Review of a nanobody against 6-carboxy-5,6,7,8-tetrahydropterin synthase

The surface this nanobody covers is made of helices and their neighbouring loops, with leucine and methionine side chains lying among charged and polar ones. It belongs to 6-carboxy-5,6,7,8-tetrahydropterin synthase from Alphaproteobacteria.

The target sequence is: MPFEITKSFSFDAAHQLGANVAPGHRYATVHGHSFEAELAFAGTPDPATGWIRDFDEINALVATLRATLDHSYLNDVPGLERPTLERLCQWLWERVKPQMPELVRVSVRRGSCREGCSYTGPDARA

The starting nanobody, of 114 residues, is: QVQLVETGGGLVQPGGSLRLSCTASGFDFDNSIMTWYRQAPGKQRELVAVIFTKTGSTNYTDSVRGRFTISRDNTKNMVYLQMNSLKPEDTAVYYCNVFLNQSWGQGTQVTVSS

Predicted structure:
């Protein structure tokens, strides 16, 4: 794949991963983070348009992802009941890849924690 | 509240045609990603065709490319699936949905048999 295009977006969300909090206090177990996600698409530009994928379509998909994730409690989002960085990457991949087959990588970071995960799909080359 | 109603399924012979319709409400249809899925008994639901309602761009799974056509009518909040050259392996319940929606309609049964 000679070219890769990317789209990044941020969202603020709360989540609970039981190891971080004392038992018995709901609010003491909830943590808020700012996340930055990146979607990477690869391929050869279409000769008719000159692009791999229209950014207007990527932007529309991202807007829907943000509407689901931003200002949310991630544990209540279907498929994110245990919202680790790895699960966030898989969750994004599972929803985006069927809609846009050009997707080759998903990354999610918690900038305040300097932590990140990158995922290239379930069928990594052996 | 998202509502999706699929119609147009039926029994056809191999090589026949059907046109499925999806009536959609409860979301911003004009700026949506709409998808037809299908599910044969005992199989996982699989993607068939995608349409971006704003741009009209489409994608298809390989097994239906050239035979099926997804389209939309933004004035009626409708998505269609024109199915030509039908094969027995196309037998399934067909569903439409909008990107990230977790609820499913009842679907419409398509049966291709001689």
């Amino acid at each position: 794949m000679p070219f890769e295009i990317t789209k990044s977006f941020s969202f603020d969300a709360a989540h609970q991963l039981g190891a971080n909090v004392a038992p018995g206090h709901r609010y003491a177990t909830v943590h808020g983070h700012s996340f930055e996600a990146e979607l990477a698409f690869a391929g050869t530009p279409d000769p008719a348009t000159g692009w791999i994928r229209d950014f207007d379509e990527i932007n529309a998909l991202v807007a829907t992802l943000r509407a689901t994730l931003d200002h949310s409690y991630l544990n209540d989002v279907p498929g994110l009941e245990r919202p680790t960085l790895e699960r966030l990457c898989q969750w994004l991949w599972e929803r985006v890849k069927p809609q846009m087959p050009e997707l080759v990588r998903v990354s999610v970071r918690r900038g305040s924690c300097r932590e990140g995960c990158s995922y290239t799909g379930p069928d990594a080359r052996a | 509240q998202v509502q999706l109603v699929e119609t147009g399924g039926g029994l056809v012979q191999p090589g026949g045609s059907l046109r499925l319709s999806c009536t959609a409400s409860g979301f911003d249809f004009d700026n949506s990603i709409m998808t037809w899925y299908r599910q044969a008994p005992g199989k996982q639901r699989e993607l068939v065709a995608v349409i971006f309602t704003k741009t009209g761009s489409t994608n298809y799974t390989d097994s239906v490319r050239g035979r099926f056509t997804i389209s939309r009518d933004n004035t009626k909040n409708m998505v269609y699936l024109q199915m030509n050259s039908l094969k027995p392996e196309d037998t399934a319940v067909y569903y439409c949905n909008v990107f990230l929606n977790q609820s499913w309609g009842q679907g419409t049964q398509v049966t291709v048999s001689s």

Numbering is sequential along each chain and follows no antibody scheme. All structures and binding outcomes here are computer predictions, with nothing measured.

At the start, the binder's CDR3 loop lays Phe99 against target Leu61, Thr64, Leu65, Arg95 and Gln99, with binder Leu100 alongside. In CDR1, Ile33 touches target Leu61 and Thr35 hydrogen bonds to target Gln99. In CDR2, Phe52, Thr55 and Ser57 gather around target Glu57. Each candidate is made by editing the best design so far.

Changing phenylalanine 52 to tyrosine sends computed binding sharply down. This CDR2 phenylalanine rests on target Glu57 and Met100, whereas the tyrosine version cannot be placed reliably. The added hydroxyl may be hard to accommodate in this setting, but the contacts do not show why.

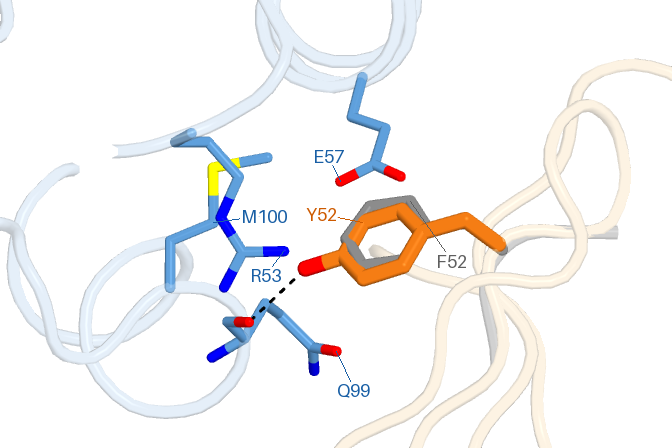
Phenylalanine 52 to tyrosine, with the old side chain gray, the new one orange, and target Arg53, Glu57, Gln99 and Met100 blue. Dashes in these pictures mark polar contacts in a single prediction; the discussion ignores those that don't recur across predictions.

With serine 57 to arginine, also in CDR2, computed binding goes down. The serine's hydrogen bond to target Glu57 gives way to salt bridges with target Glu57 and Glu102, but the arginine also presses against target Arg53. Its bulk and the neighbouring positive charge may cost more than the bridges repay.

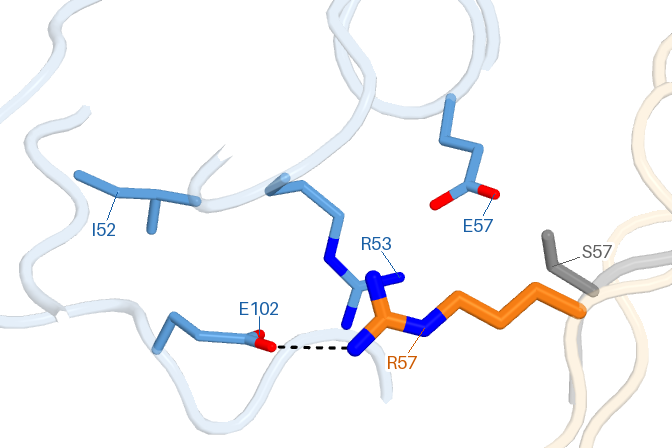
Serine 57 to arginine, beside target Arg53, Glu57 and Glu102.

Isoleucine 33 to asparagine, in CDR1, brings a large fall in computed binding. The isoleucine makes a hydrophobic contact with target Leu61, and no dependable complex emerges without it. A polar amide is probably a poor partner for that leucine.

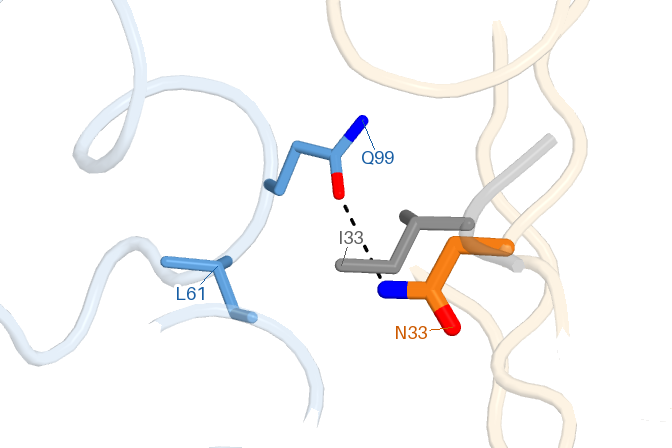
Isoleucine 33 to asparagine, near target Leu61 and Gln99.

A candidate pairs asparagine 59 to arginine with glutamine 102 to glutamate, and computed binding goes up. In CDR2, Asn59 hydrogen bonds to target Arg53 and the backbone of target Gln99; the arginine instead bonds to the backbone of target Pro98 and leans on target Pro101. In CDR3, the glutamate keeps the glutamine's contact with target Pro78, and its negative charge adds a salt bridge to target Arg95. Binder Val50 loses touch with target Gln99. Either edit could account for the gain, and both enter the best design so far.

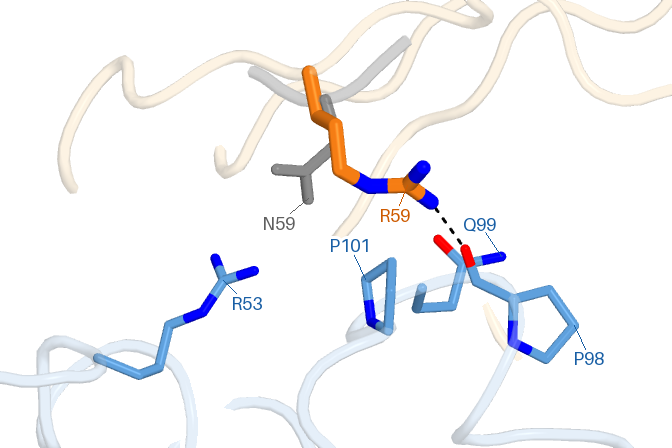
Asparagine 59 to arginine, among target Arg53, Pro98, Gln99 and Pro101.

Phenylalanine 99 to tyrosine takes computed binding far down. The original CDR3 ring lies among target Leu61, Thr64, Leu65, Arg95 and Gln99, and the candidate finds no convincing fit. A likely reason is that a hydroxyl next to the leucines gives up water without finding a good hydrogen bond partner.

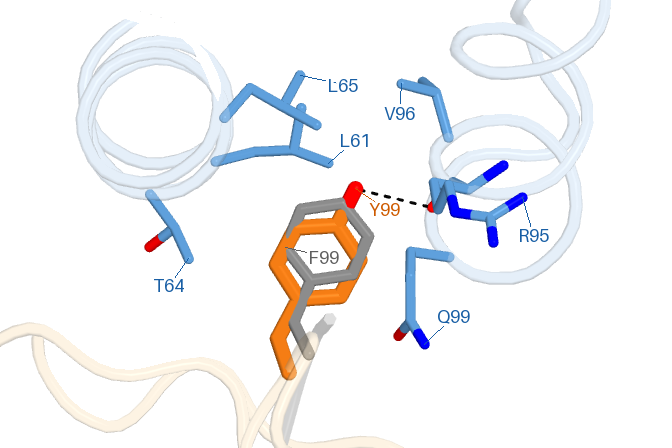
Phenylalanine 99 to tyrosine, against target Leu61, Thr64, Leu65 and Arg95.

After arginine 59 to histidine, computed binding drops steeply. The arginine reaches target Pro98 and Pro101, while histidine leaves the binder's position uncertain. Shorter length alone is not an explanation, since asparagine serves here in the starting design; the rigid ring may present its hydrogen bonding groups poorly.

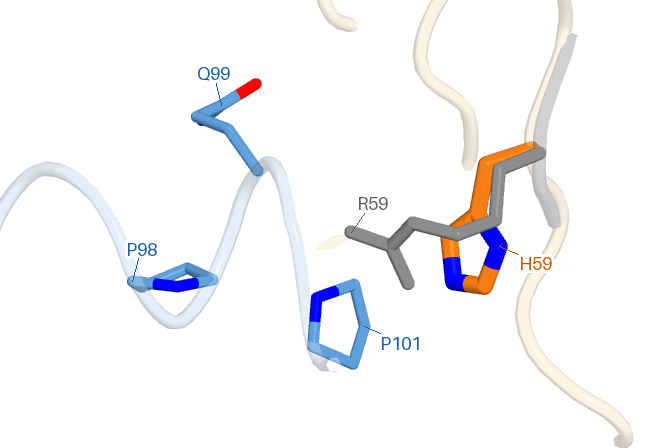
Arginine 59 to histidine, laid onto the earlier pose by target Pro98, Gln99 and Pro101.

Phenylalanine 52 to tryptophan leaves computed binding about level. The larger ring keeps target Glu57 and Met100, reaches target Arg53 and hydrogen bonds to the backbone of that glutamate. Binder Tyr37, in the framework, also gains a hydrogen bond to target Gln99. There appears to be room for a bigger aromatic, but the extra contacts bring no clear benefit and the edit is not kept.

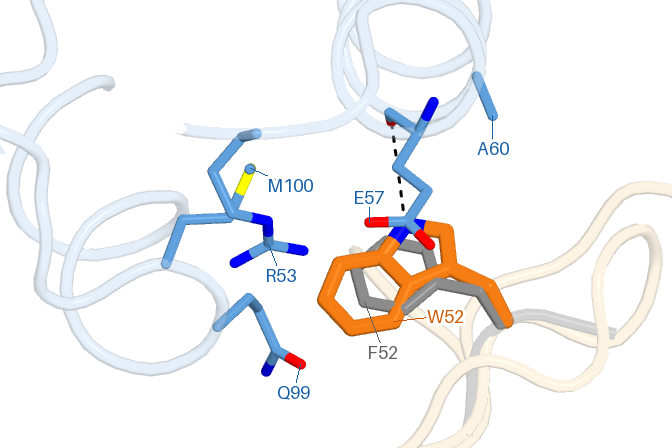
Phenylalanine 52 to tryptophan, with target Arg53, Glu57, Ala60 and Met100.

The edit phenylalanine 99 to arginine lowers computed binding greatly. The ring's packing around target Leu61 and Leu65 is replaced by no trustworthy arrangement. Burying a positive charge there, close to target Arg95, is probably costly.

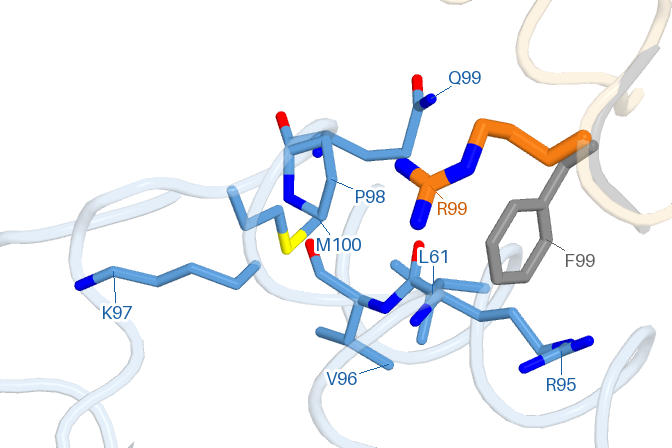
Phenylalanine 99 to arginine, laid onto the earlier pose by target Leu61, Arg95 and Gln99.

Together, arginine 59 to serine and phenylalanine 99 to tyrosine drive computed binding far down. The edits affect both the CDR2 bond to target Pro98 and the CDR3 packing on the target leucines, and the complex is left unresolved. The tyrosine does similar damage alone, so little can be learned about the serine.

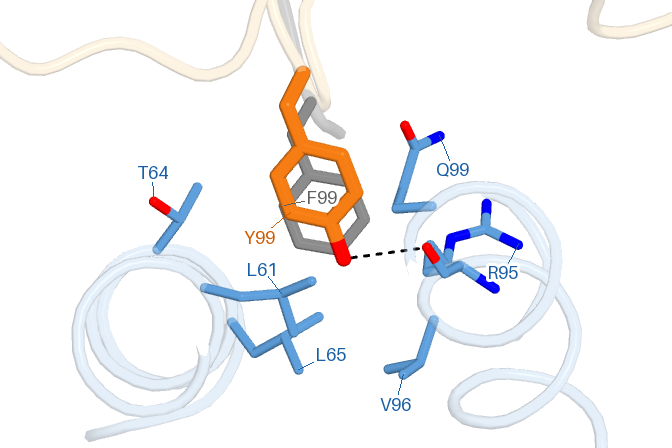
Phenylalanine 99 to tyrosine, amid target Leu61, Leu65, Arg95 and Gln99.

Phenylalanine 52 to tyrosine, now in a binder carrying Arg59 and Glu102, moves computed binding up. The ring stays on target Glu57 and trades target Met100 for Ala60. Binder Arg59 leaves the backbone of target Pro98 to lie against target Arg53 and form a salt bridge with target Glu57, while binder Tyr37 gains a hydrogen bond to target Gln99. Binder Leu47 loses target Pro98, and binder Thr55 loses its bond to target Glu57.

This candidate becomes the best design so far. The same edit is very harmful in the starting design, so its value depends on one or both of the edits already carried. The rearrangement of binder Arg59 suggests that it is the partner that matters, though no candidate proves this.

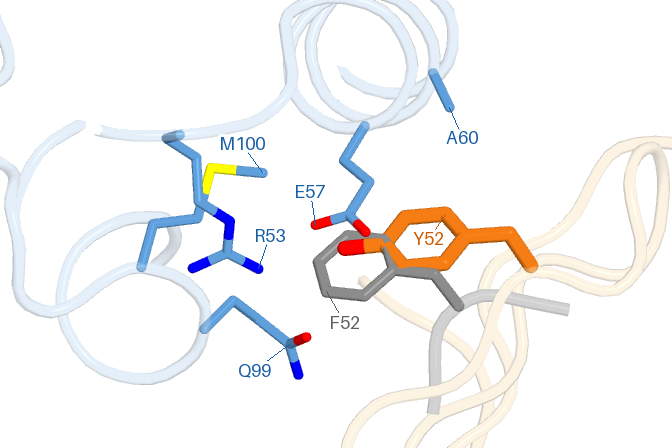
Phenylalanine 52 to tyrosine, beside target Arg53, Glu57, Ala60 and Met100.

When serine 57 to alanine is combined with arginine 59 to glycine, computed binding falls a long way. The groups that offer target Glu57 a hydrogen bond and a salt bridge are gone, and the binder has no clear placement. Polar contact with that glutamate seems important, although the edits cannot be separated and glycine may also loosen the backbone.

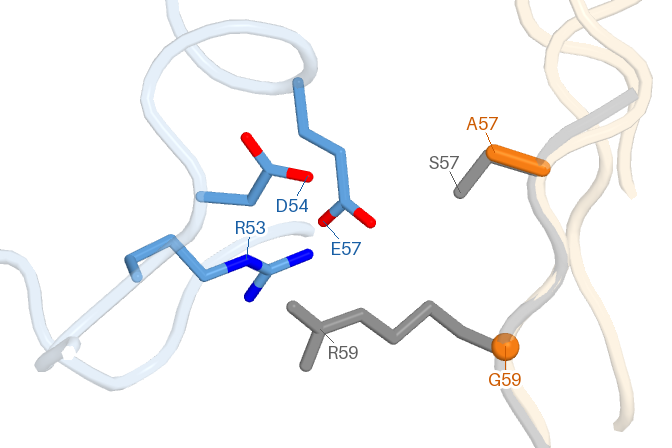
Serine 57 to alanine and arginine 59 to glycine, laid onto the earlier pose by target Arg53, Asp54 and Glu57.

Serine 57 to glutamate with leucine 100 to glutamate pulls computed binding down heavily. The serine bonds to target Glu57 and the leucine covers target Thr64, Leu65, Thr68 and Arg95; the new contacts cannot be assigned. One acid would face a like charge and the other a partly hydrophobic patch, so either could be responsible.

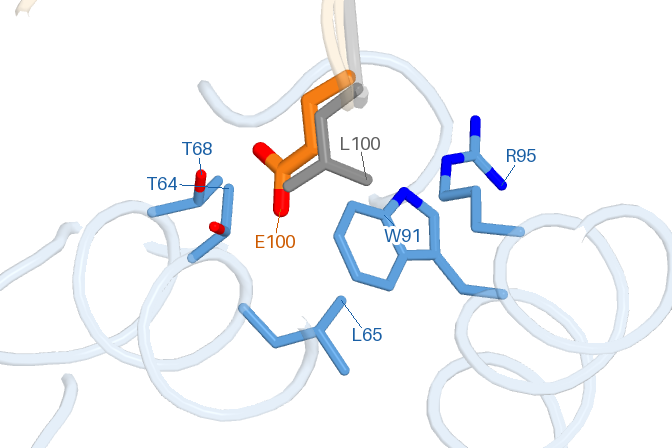
Leucine 100 to glutamate, laid onto the earlier pose by target Thr64, Leu65, Thr68 and Arg95.

With phenylalanine 99 to leucine, computed binding goes down sharply. Leucine is hydrophobic too, yet it yields no reliable fit where the ring meets target Leu61, Leu65 and Arg95. The site appears to need the breadth and flat shape of the ring as well.

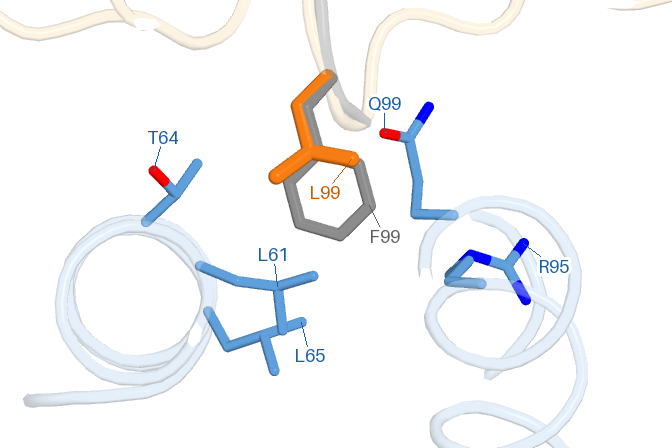
Phenylalanine 99 to leucine, laid onto the earlier pose by target Leu61, Leu65 and Arg95.

Phenylalanine 99 to asparagine produces a large drop in computed binding. Small and polar, asparagine probably cannot cover the target leucines as the ring does, and the binder's position becomes doubtful.

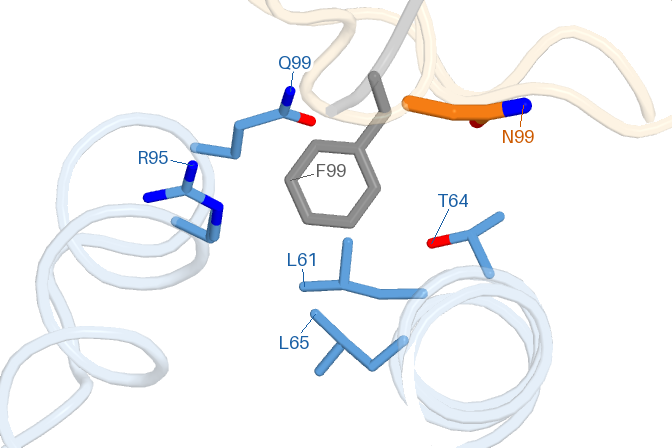
Phenylalanine 99 to asparagine, near target Leu61, Thr64, Leu65 and Gln99.

Changing tyrosine 52 to histidine cuts computed binding severely. The tyrosine lies on target Glu57 and Ala60, and the histidine version gives no credible complex. The smaller, more polar ring may fill this space less well than the larger aromatics can.

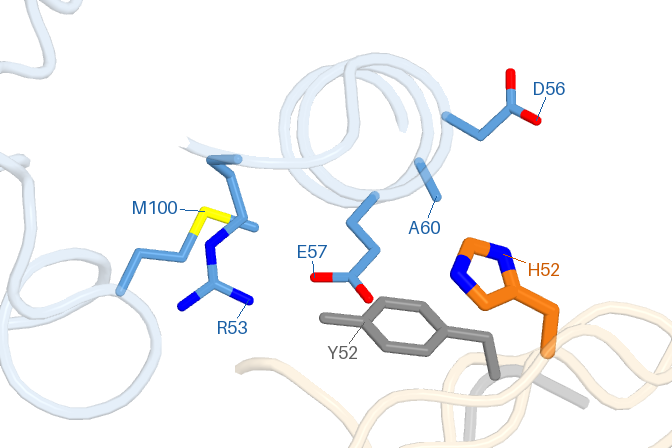
Tyrosine 52 to histidine, with target Arg53, Asp56, Glu57 and Ala60.

For leucine 100 to alanine, computed binding is far lower. A methyl group is unlikely to span target Thr64, Leu65, Thr68 and Arg95 as the leucine does, and no firm placement results. Made alone, this edit suggests that hydrophobic bulk at this CDR3 position matters in its own right.

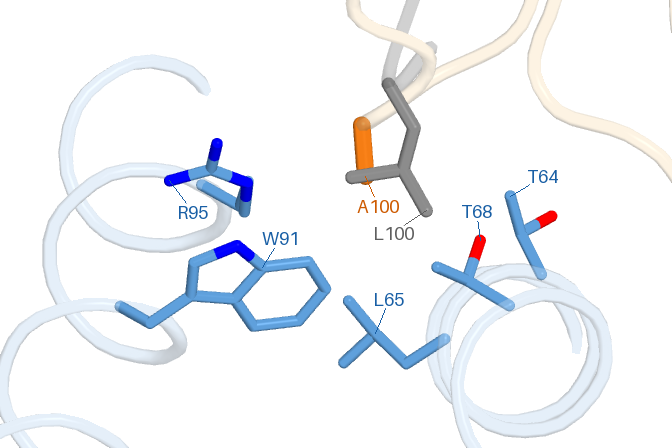
Leucine 100 to alanine, facing target Thr64, Leu65, Thr68, Trp91 and Arg95.

Threonine 35 to proline and tyrosine 52 to serine jointly send computed binding steeply down. The threonine only grazes target Gln99 at this stage, while the tyrosine sits on target Glu57 and Ala60; the candidate's own contacts are uncertain. Loss of the ring could explain the fall, as could distortion of the backbone by proline.

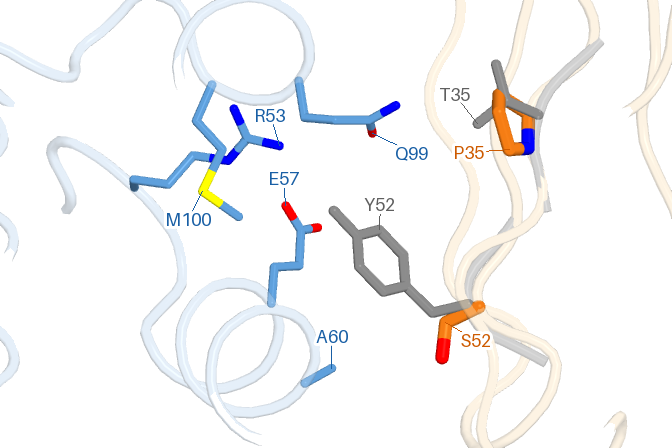
Threonine 35 to proline and tyrosine 52 to serine, laid onto the earlier pose by target Glu57, Ala60 and Gln99.

With threonine 55 to phenylalanine, computed binding goes up. This CDR2 threonine no longer has a lasting contact with the target, whereas the ring reaches target Asp56 and Ala60. The gain plausibly comes from covering more of the helix from an otherwise idle position, and the edit joins the best design so far.

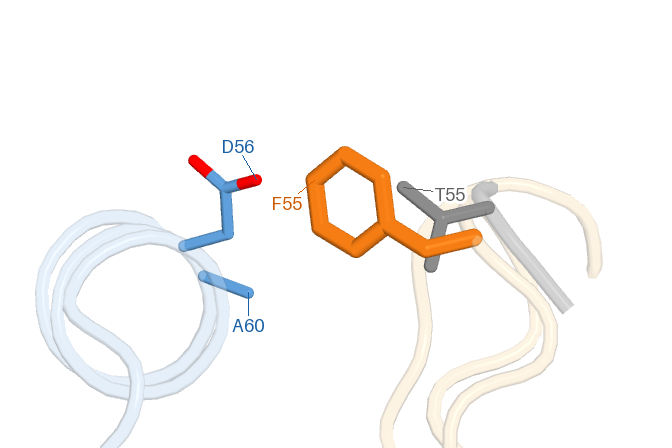
Threonine 55 to phenylalanine, next to target Asp56 and Ala60.

Phenylalanine 55 to arginine plus phenylalanine 99 to glutamate brings computed binding far down. Charged groups replace the ring on target Asp56 and Ala60 and the ring on the target leucines, leaving no well-defined complex. Other results at binder position 99 make the glutamate a likely cause, but the arginine's share is unknown.

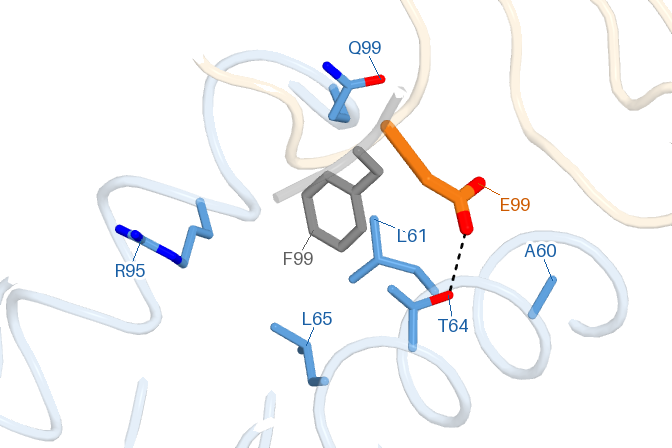
Phenylalanine 99 to glutamate, among target Leu61, Thr64, Leu65 and Arg95.

The best design overall carries phenylalanine 52 to tyrosine, threonine 55 to phenylalanine, asparagine 59 to arginine and glutamine 102 to glutamate. Its computed binding is far above that of the start, and its interface is predicted with confidence.

Its sequence is: QVQLVETGGGLVQPGGSLRLSCTASGFDFDNSIMTWYRQAPGKQRELVAVIYTKFGSTRYTDSVRGRFTISRDNTKNMVYLQMNSLKPEDTAVYYCNVFLNESWGQGTQVTVSS

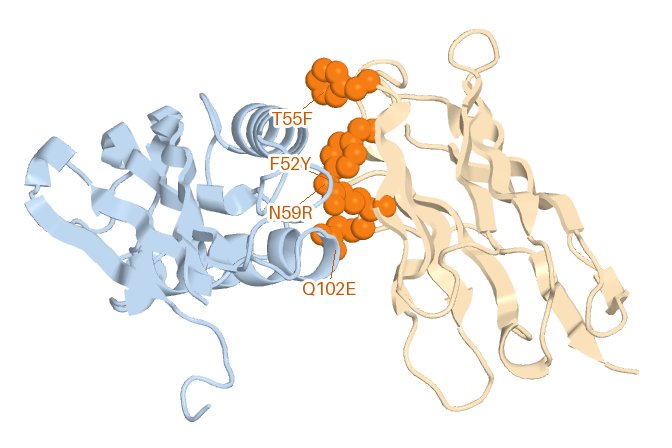
The whole final complex, with the target pale blue, the binder pale orange and the side chains that differ from the start as orange spheres.

Against this target, the predictions favor a hydrophobic centre over target Leu61 and Leu65, supplied by binder Ile33, Phe99 and Leu100. Position 99 has the strongest evidence, since tyrosine, leucine, asparagine and arginine each lower computed binding greatly on their own. A polar amide at 33 and a small side chain at 100 are also best avoided.

In CDR2, they favor large aromatics at binder positions 52 and 55, covering target Asp56, Glu57 and Ala60. Tyrosine is preferred at 52 only in the binder that already carries Arg59 and Glu102, and histidine is disfavored there. Target Glu57 is best served by a small hydrogen bond donor, binder Ser57, and a salt bridge from binder Arg59. Nearness to target Arg53 is tolerated for that arginine, yet arginine at binder position 57 is disfavored, so the placement of the charge seems to matter.

Around this centre, the favored design pairs binder Glu102 with target Arg95 and offers target Gln99 hydrogen bonds from binder Thr35 and Tyr37, though none of these is tested alone. Overall, the predictions favor keeping the central hydrophobic side chains intact, placing charges at the rim beside opposite charges, and adding packing from positions that have no contact to lose.